# Fitting a minibinder to a helical patch on phospholipase D

A proline marked this site on phospholipase D from Nitrospirota, offering its nonpolar ring where a loop met a helix. Nearby, another helical stretch presented a leucine, threonines and charged side chains. A 93-residue minibinder lay against this surface, mainly through its third helix.

Target sequence: MSNAARATSIEVYYAPEDEPLTKLSKIYDHASRYIYVAVFGLTSPLAVKGLVEAKKRGLDVRVITDRERLGDQKQKTAVETLHLAGIPILVNQHDGLMHLKQVVIDDEINASGSMNHTGSGNRYNDERLDVIRDHAITAQAKQKFLTMWNDQQRYNLWKP

Starting binder sequence: MKTAKELVSEHKKELKELAKMVLKIAKNIYSKDARKNVKKGFKGLRKKRKKILKSRGRISQDAIVFLMFIAFVLIYLLDEILEEVERYERRRR

The two are predicted to dock like this:
Amino acid sequence: MSNAARATSIEVYYAPEDEPLTKLSKIYDHASRYIYVAVFGLTSPLAVKGLVEAKKRGLDVRVITDRERLGDQKQKTAVETLHLAGIPILVNQHDGLMHLKQVVIDDEINASGSMNHTGSGNRYNDERLDVIRDHAITAQAKQKFLTMWNDQQRYNLWKP
Amino acid sequence: MKTAKELVSEHKKELKELAKMVLKIAKNIYSKDARKNVKKGFKGLRKKRKKILKSRGRISQDAIVFLMFIAFVLIYLLDEILEEVERYERRRR
Repeated sequence: MSNAARATSIEVYYAPEDEPLTKLSKIYDHASRYIYVAVFGLTSPLAVKGLVEAKKRGLDVRVITDRERLGDQKQKTAVETLHLAGIPILVNQHDGLMHLKQVVIDDEINASGSMNHTGSGNRYNDERLDVIRDHAITAQAKQKFLTMWNDQQRYNLWKP
Repeated sequence: MKTAKELVSEHKKELKELAKMVLKIAKNIYSKDARKNVKKGFKGLRKKRKKILKSRGRISQDAIVFLMFIAFVLIYLLDEILEEVERYERRRR
């Protein structure tokens, strides 16, 4: 039986009340195959810990983030920690921002919305996170991520 | 001269002292010196981060990742403190 037999669900979380990044980090704890992150802001210790632990479990963990955000010291040290854990990181070199805030997990989950993966995105700003459990939507998000990942003209491997 | 175990232990001890410094800064967040103390805290953590990285090849990669994560948490906490200092300064205008 294909994954098409599972019912679609959408869970919606609002910051600050629901702490959506805390929810997402718990989803990382149960991931079993891969976690693909494309996010503009990535500074939260919760997010970094979840990705490092997933990598230690043997998952395929990949990160795309914004080149100019790496001028922020918190994001630079977060990315350095991920890199030391063996997580490959790409940064854009095209004009404009890599401004997505989305995650693709296990062909099952597409988590997306307004929320950067930051402390303020979790507990301070008004933010929305949609956790979409749908095979077709997740497949589309995975395809978008991999198209970006394989585009060596627009994205470069980050090295310290 | 030092074993890998001893080097990791030294880094852990120094990170514990830096954590105490961050806590002290947080306890004095509304003082006139709060911004200055935060700046000193960032300088100390940047220096410690460099020292941990110089241990690559002498301790395991898992140890480097763990120590760098702890240093990152402390940098994160200092930035949270700085944001609160800035909010407090705006309210006092």

All structures and outcomes described here were predicted by computation, and none was measured. Each variant was made from, and compared with, the best design up to that point, called the baseline.

## The leucine, the central patch and the lysine

The first variant combined R to V at position 56 with Q to Y at position 61. Binder R56, in a loop, had grazed target L84, while binder Q61 had hydrogen-bonded to that leucine's backbone. The modelled interaction became much weaker, and the binder could not be placed with confidence. Losing the hydrogen bond may have mattered, but the two substitutions were not tested separately.

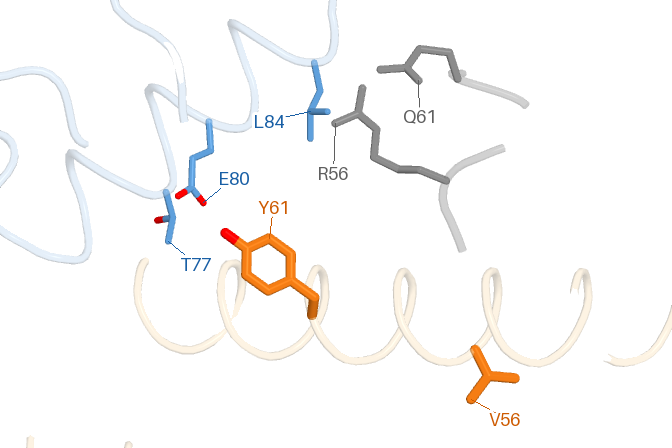
Binder R to V at position 56 and Q to Y at position 61, overlaid on the earlier pose near target T77, E80 and L84, with old side chains gray, new ones orange and target residues blue. Dashes in these pictures mark polar contacts in a single prediction; the discussion ignores those that don't recur across predictions.

Next came F to S at position 72, where the binder's ring had rested against target T43, S44, P45, V48, T77 and A78. This weakened the modelled interaction. The serine formed a hydrogen bond to target T81, which probably could not repay the loss of so much buried surface.

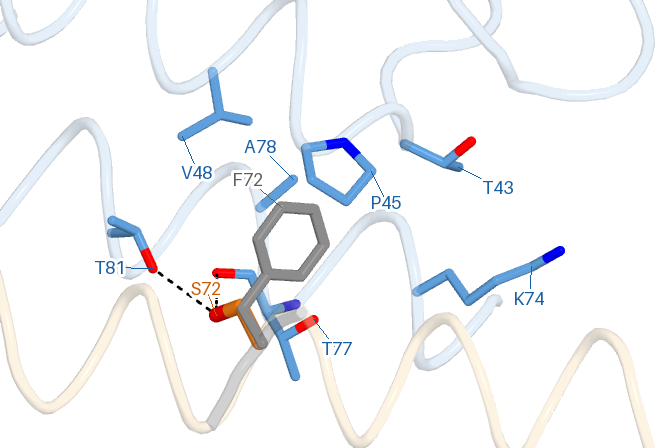
Binder F to S at position 72, among target T43, P45, V48, T77, A78 and T81.

The substitution E to R at position 80 reversed the charge of a binder residue that had only brushed target K74. The modelled interaction got far weaker, with no reliable pose. A plausible cause was repulsion between the arginine and that lysine, both positively charged.

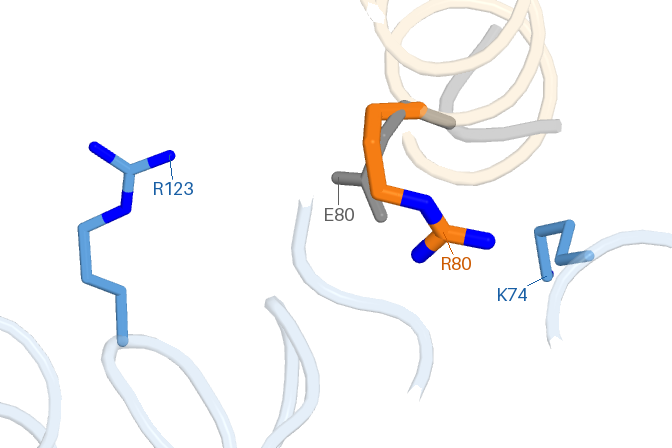
Binder E to R at position 80, with target K74 and R123.

## Beside target T81

Binder M68 had leaned on target L84, and M to S at position 68 shortened it considerably. The modelled interaction grew stronger, making this variant the baseline. The serine made only glancing contact with target T81 and L84, so new contacts did not explain the gain. Methionine may have fitted this partly polar spot poorly.

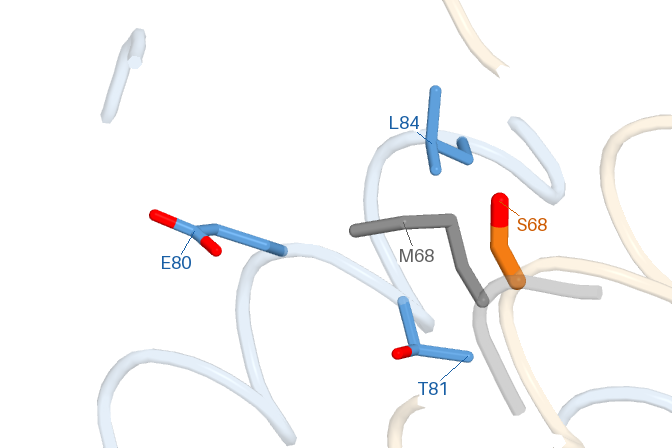
Binder M to S at position 68, beside target E80, T81 and L84.

That lightly engaged serine was then replaced, through S to H at position 68. The result was a stronger modelled interaction, and H68 was carried forward. The histidine lay against target E80, T81 and L84 and hydrogen-bonded to T81. Elsewhere, binder I64 and I75 picked up contacts with target L84 and Q73, respectively. A polar ring probably suited the spot because it could both fill space and pair with the threonine hydroxyl.

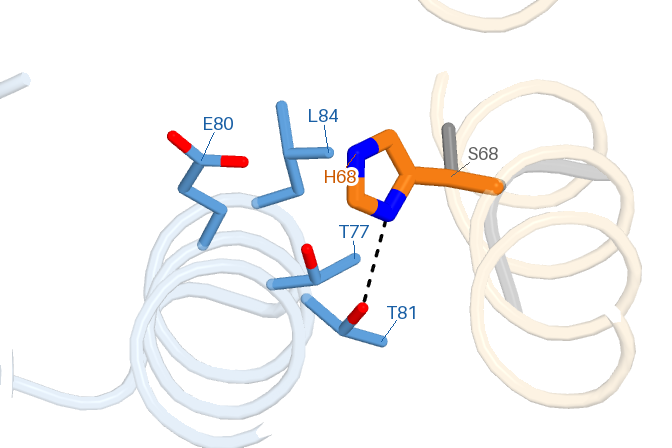
Binder S to H at position 68, with target T77, E80, T81 and L84.

## The rings over target P45 and V48

Binder F69 had covered target P45, V48, K49 and T81. With F to L at position 69, the modelled interaction weakened sharply, and no dependable pose emerged. Leucine is also hydrophobic, which suggested that the ring's reach and flat shape mattered too.

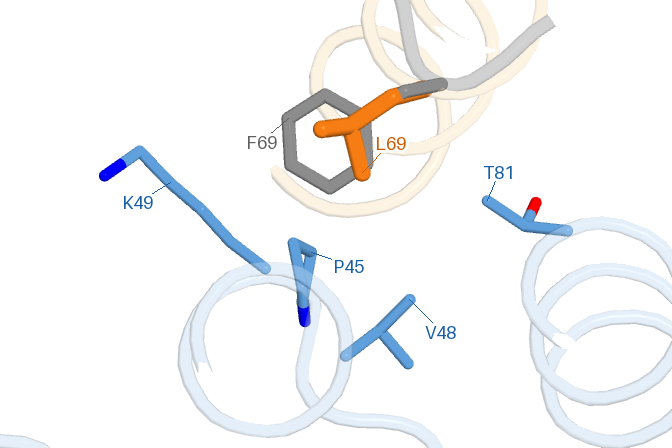
Binder F to L at position 69, with target P45, V48, K49 and T81.

Another variant paired F to H at position 72 with L to K at position 82. Binder F72 had contacted target P45, V48, T77 and A78, whereas binder L82 had no consistent target partner. A much weaker modelled interaction followed. The histidine touched target P45, T77 and A78, hydrogen-bonding to T77 and to the backbones of T43 and A78, while the lysine stayed off the target. Binder I64 lost its packing against target L84, as did binder H68 against target T81. Burying a more polar ring may have been costly, or the lysine may have disturbed the binder's fold.

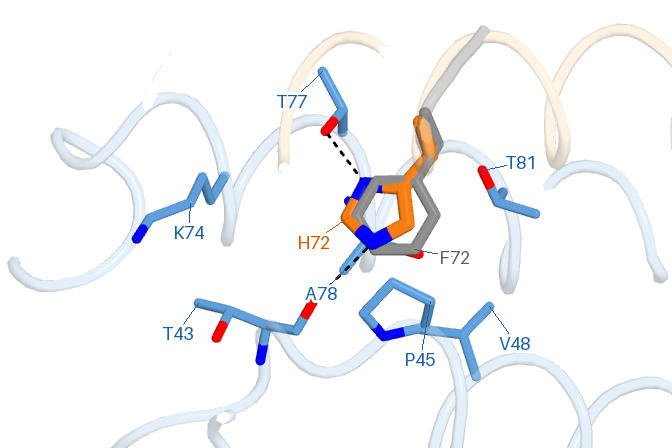
Binder F to H at position 72, among target T43, P45, V48, T77 and A78.

## Between target K74 and P45

The substitution D to G at position 79 removed a binder side chain that had lain against target K74 and formed a salt bridge with it, close to the like-charged target D72. The modelled interaction was essentially unchanged, so the baseline kept D79. Glycine scarcely reached the lysine, and the lost attraction may have been balanced by relief from repulsion.

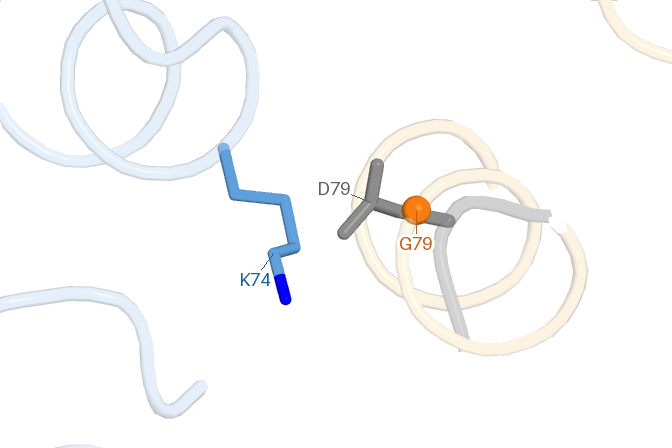
Binder D to G at position 79, next to target K74.

V to F at position 22 was tried together with Y to F at position 76. Binder V22, in the first helix, had made no lasting target contact, while binder Y76 had rested on target T43, P45 and K74. The modelled interaction came out far weaker. Binder F22 remained off the interface, F76 met target P45 and G119, and binder I75 lost target Q73. The bulkier residue at position 22 might have strained the helical bundle, though this pair could not establish that.

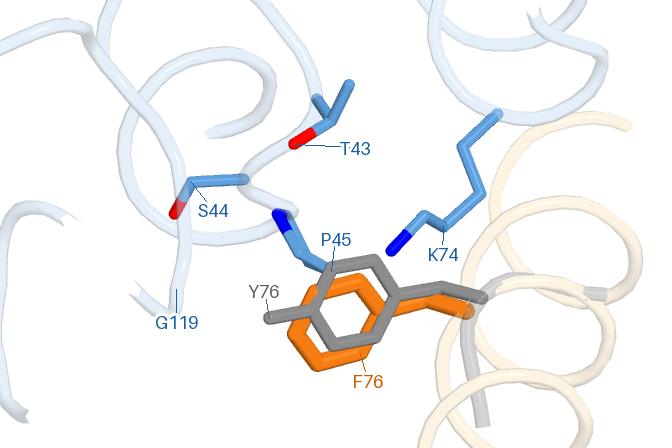
Binder Y to F at position 76, with target T43, S44, P45, K74 and G119.

Binder V73 had sat against target P45, and V to T at position 73 exchanged one of its methyl groups for a hydroxyl. This made the modelled interaction much weaker. The threonine still touched the proline, binder Y76 gained a hydrogen bond to the backbone of target G119, and binder I75 lost target Q73. Because the two side chains have similar shapes, polarity against the nonpolar proline was the likely problem.

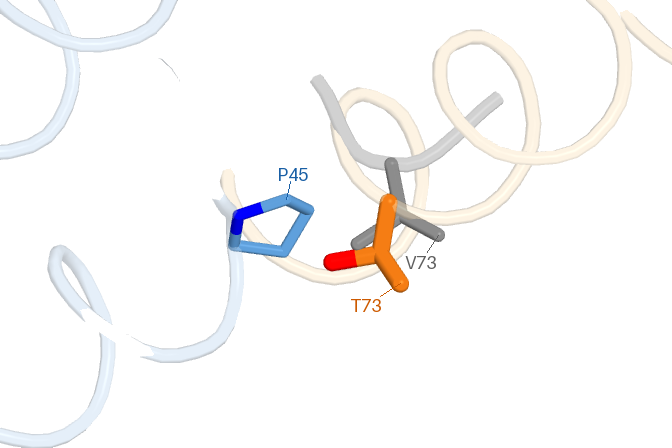
Binder V to T at position 73, against target P45.

Y to F at position 76 was then combined with D to G at position 79. The tyrosine had touched target T43, P45 and K74, and the aspartate had paired with target K74 near D72. The modelled interaction strengthened, and both substitutions entered the baseline. Binder F76 lay on target T43 and P45, the glycine only skimmed target K74, and binder I75 gained target T77. Since the glycine alone had made little difference, phenylalanine appeared helpful in its company. The earlier loss with F76 could therefore have come from F22, or from retaining D79.

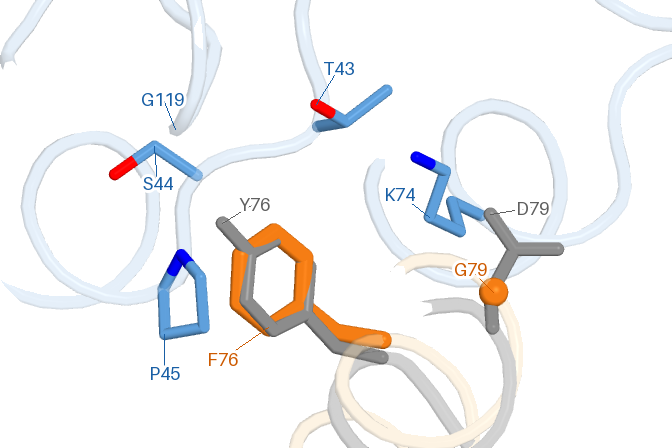
Binder Y to F at position 76 and D to G at position 79, with target T43, S44, P45, K74 and G119.

## Along the target helix from Q73 to L84

The next variant joined R to K at position 46 with E to A at position 83. Binder R46 had grazed target Q73, and binder E83 had formed a salt bridge with target K74. The modelled interaction got weaker. Neither new residue held a target contact, and the missing salt bridge was the likelier cause, although it was not isolated.

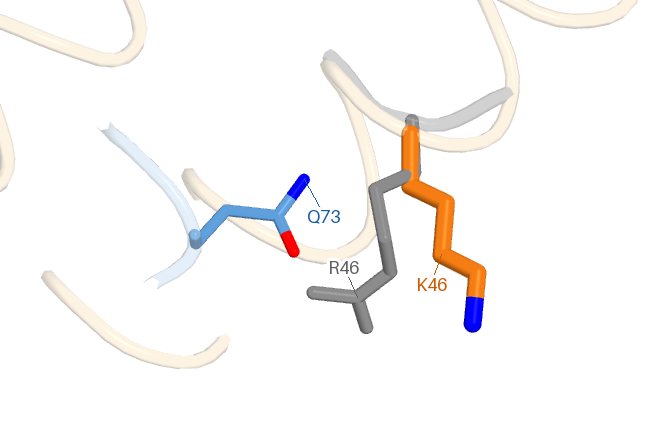
Binder R to K at position 46, near target Q73.

H to L at position 11 accompanied I to V at position 75. The histidine had no regular target partner, while the isoleucine had touched target Q73 and T77. The strength of the modelled interaction stayed about level, and neither substitution was kept. Binder L11 remained off the target, V75 preserved both contacts, and binder R49 gained one with target T77. The smaller branched side chain apparently sufficed.

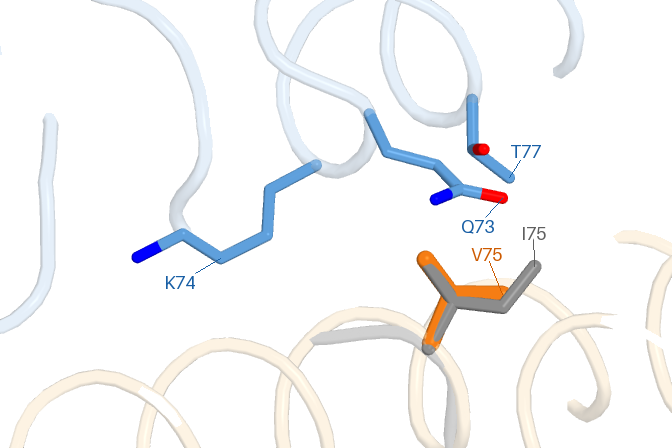
Binder I to V at position 75, with target Q73, K74 and T77.

F to I at position 69 replaced the binder ring spanning target P45, V48, K49 and T81. The modelled interaction was greatly weakened. Isoleucine only brushed target V52 and T81, although binder F76 added a contact with target G119. Like leucine, it seemed unable to cover the surface that the ring had reached.

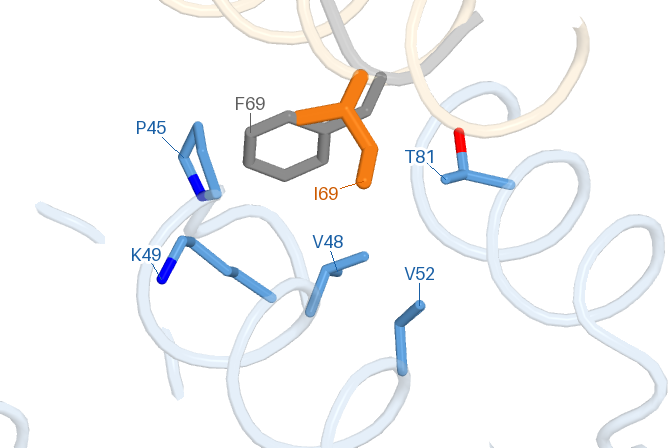
Binder F to I at position 69, among target P45, V48, K49, V52 and T81.

In the binder's second helix, F to H at position 42 altered a residue in faint contact with target Q73. The modelled interaction turned much weaker. The histidine had no stable target contact, but so small a loss hardly explained the result. Phenylalanine may have helped hold the binder's own helices together.

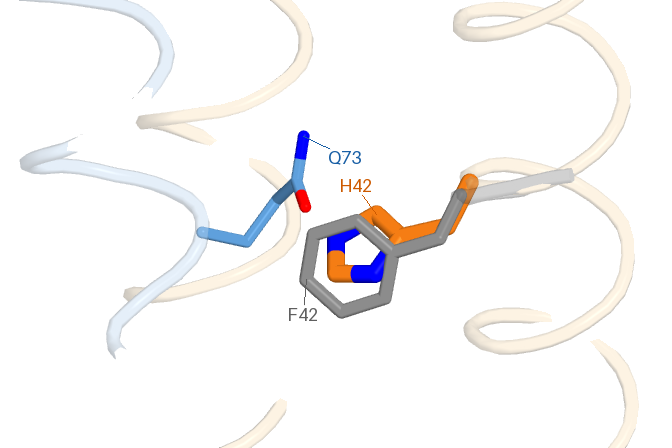
Binder F to H at position 42, near target Q73.

R to A at position 49 was paired with H to I at position 68. Binder R49 had formed a salt bridge with target E80, and binder H68 had contacted target E80, T81 and L84, with a hydrogen bond to T81. The modelled interaction became far weaker, leaving the binder's placement uncertain. Neither new side chain could supply those polar bonds, and either loss, or both, may have been responsible.

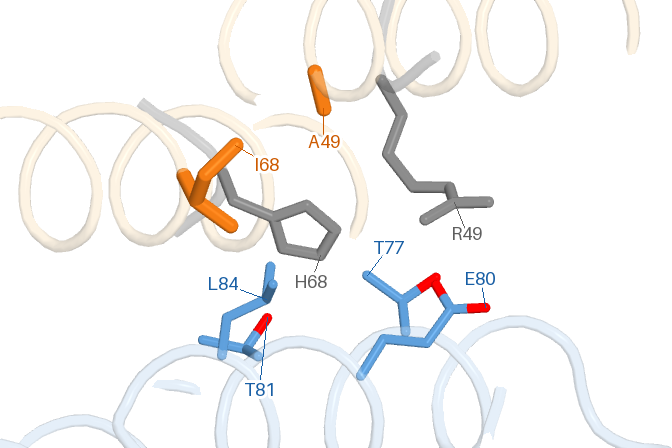
Binder R to A at position 49 and H to I at position 68, with target T77, E80, T81 and L84.

## The interface as a whole

The best design carried M to H at position 68, Y to F at position 76 and D to G at position 79. Its modelled interaction was far stronger than that of the starting binder, and its interface was predicted with confidence.

Final binder sequence: MKTAKELVSEHKKELKELAKMVLKIAKNIYSKDARKNVKKGFKGLRKKRKKILKSRGRISQDAIVFLHFIAFVLIFLLGEILEEVERYERRRR

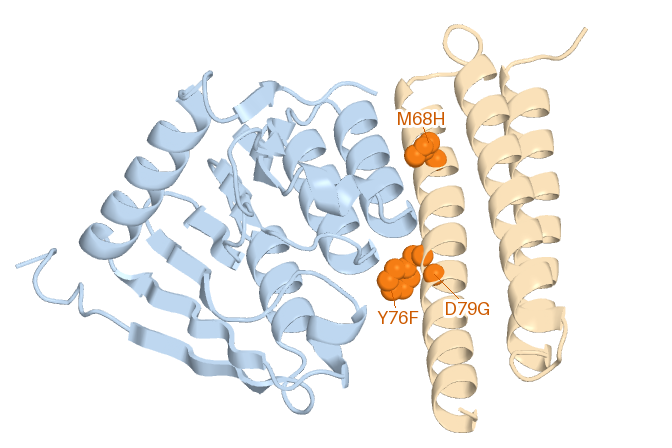
The whole final complex, with the target pale blue, the binder pale orange and the side chains that differ from the start as orange spheres.

The predictions favored a nonpolar cluster around target P45, made of binder F69, F72, V73 and, alongside G79, F76. At binder position 68 they preferred histidine, which both packed and hydrogen-bonded against target T81. In the best model, binder L53, I64 and V65 surrounded target L84, while binder Q61 bonded to its backbone. Complementary charges flanked this core, with binder R49 facing target E80, and binder E80 and E83 facing target K74.

The predictions disfavored branched aliphatic residues at binder position 69, smaller or more polar residues at 72, a hydroxyl at 73 and a positive charge at 80. They also favored keeping binder F42, even though it hardly met the target.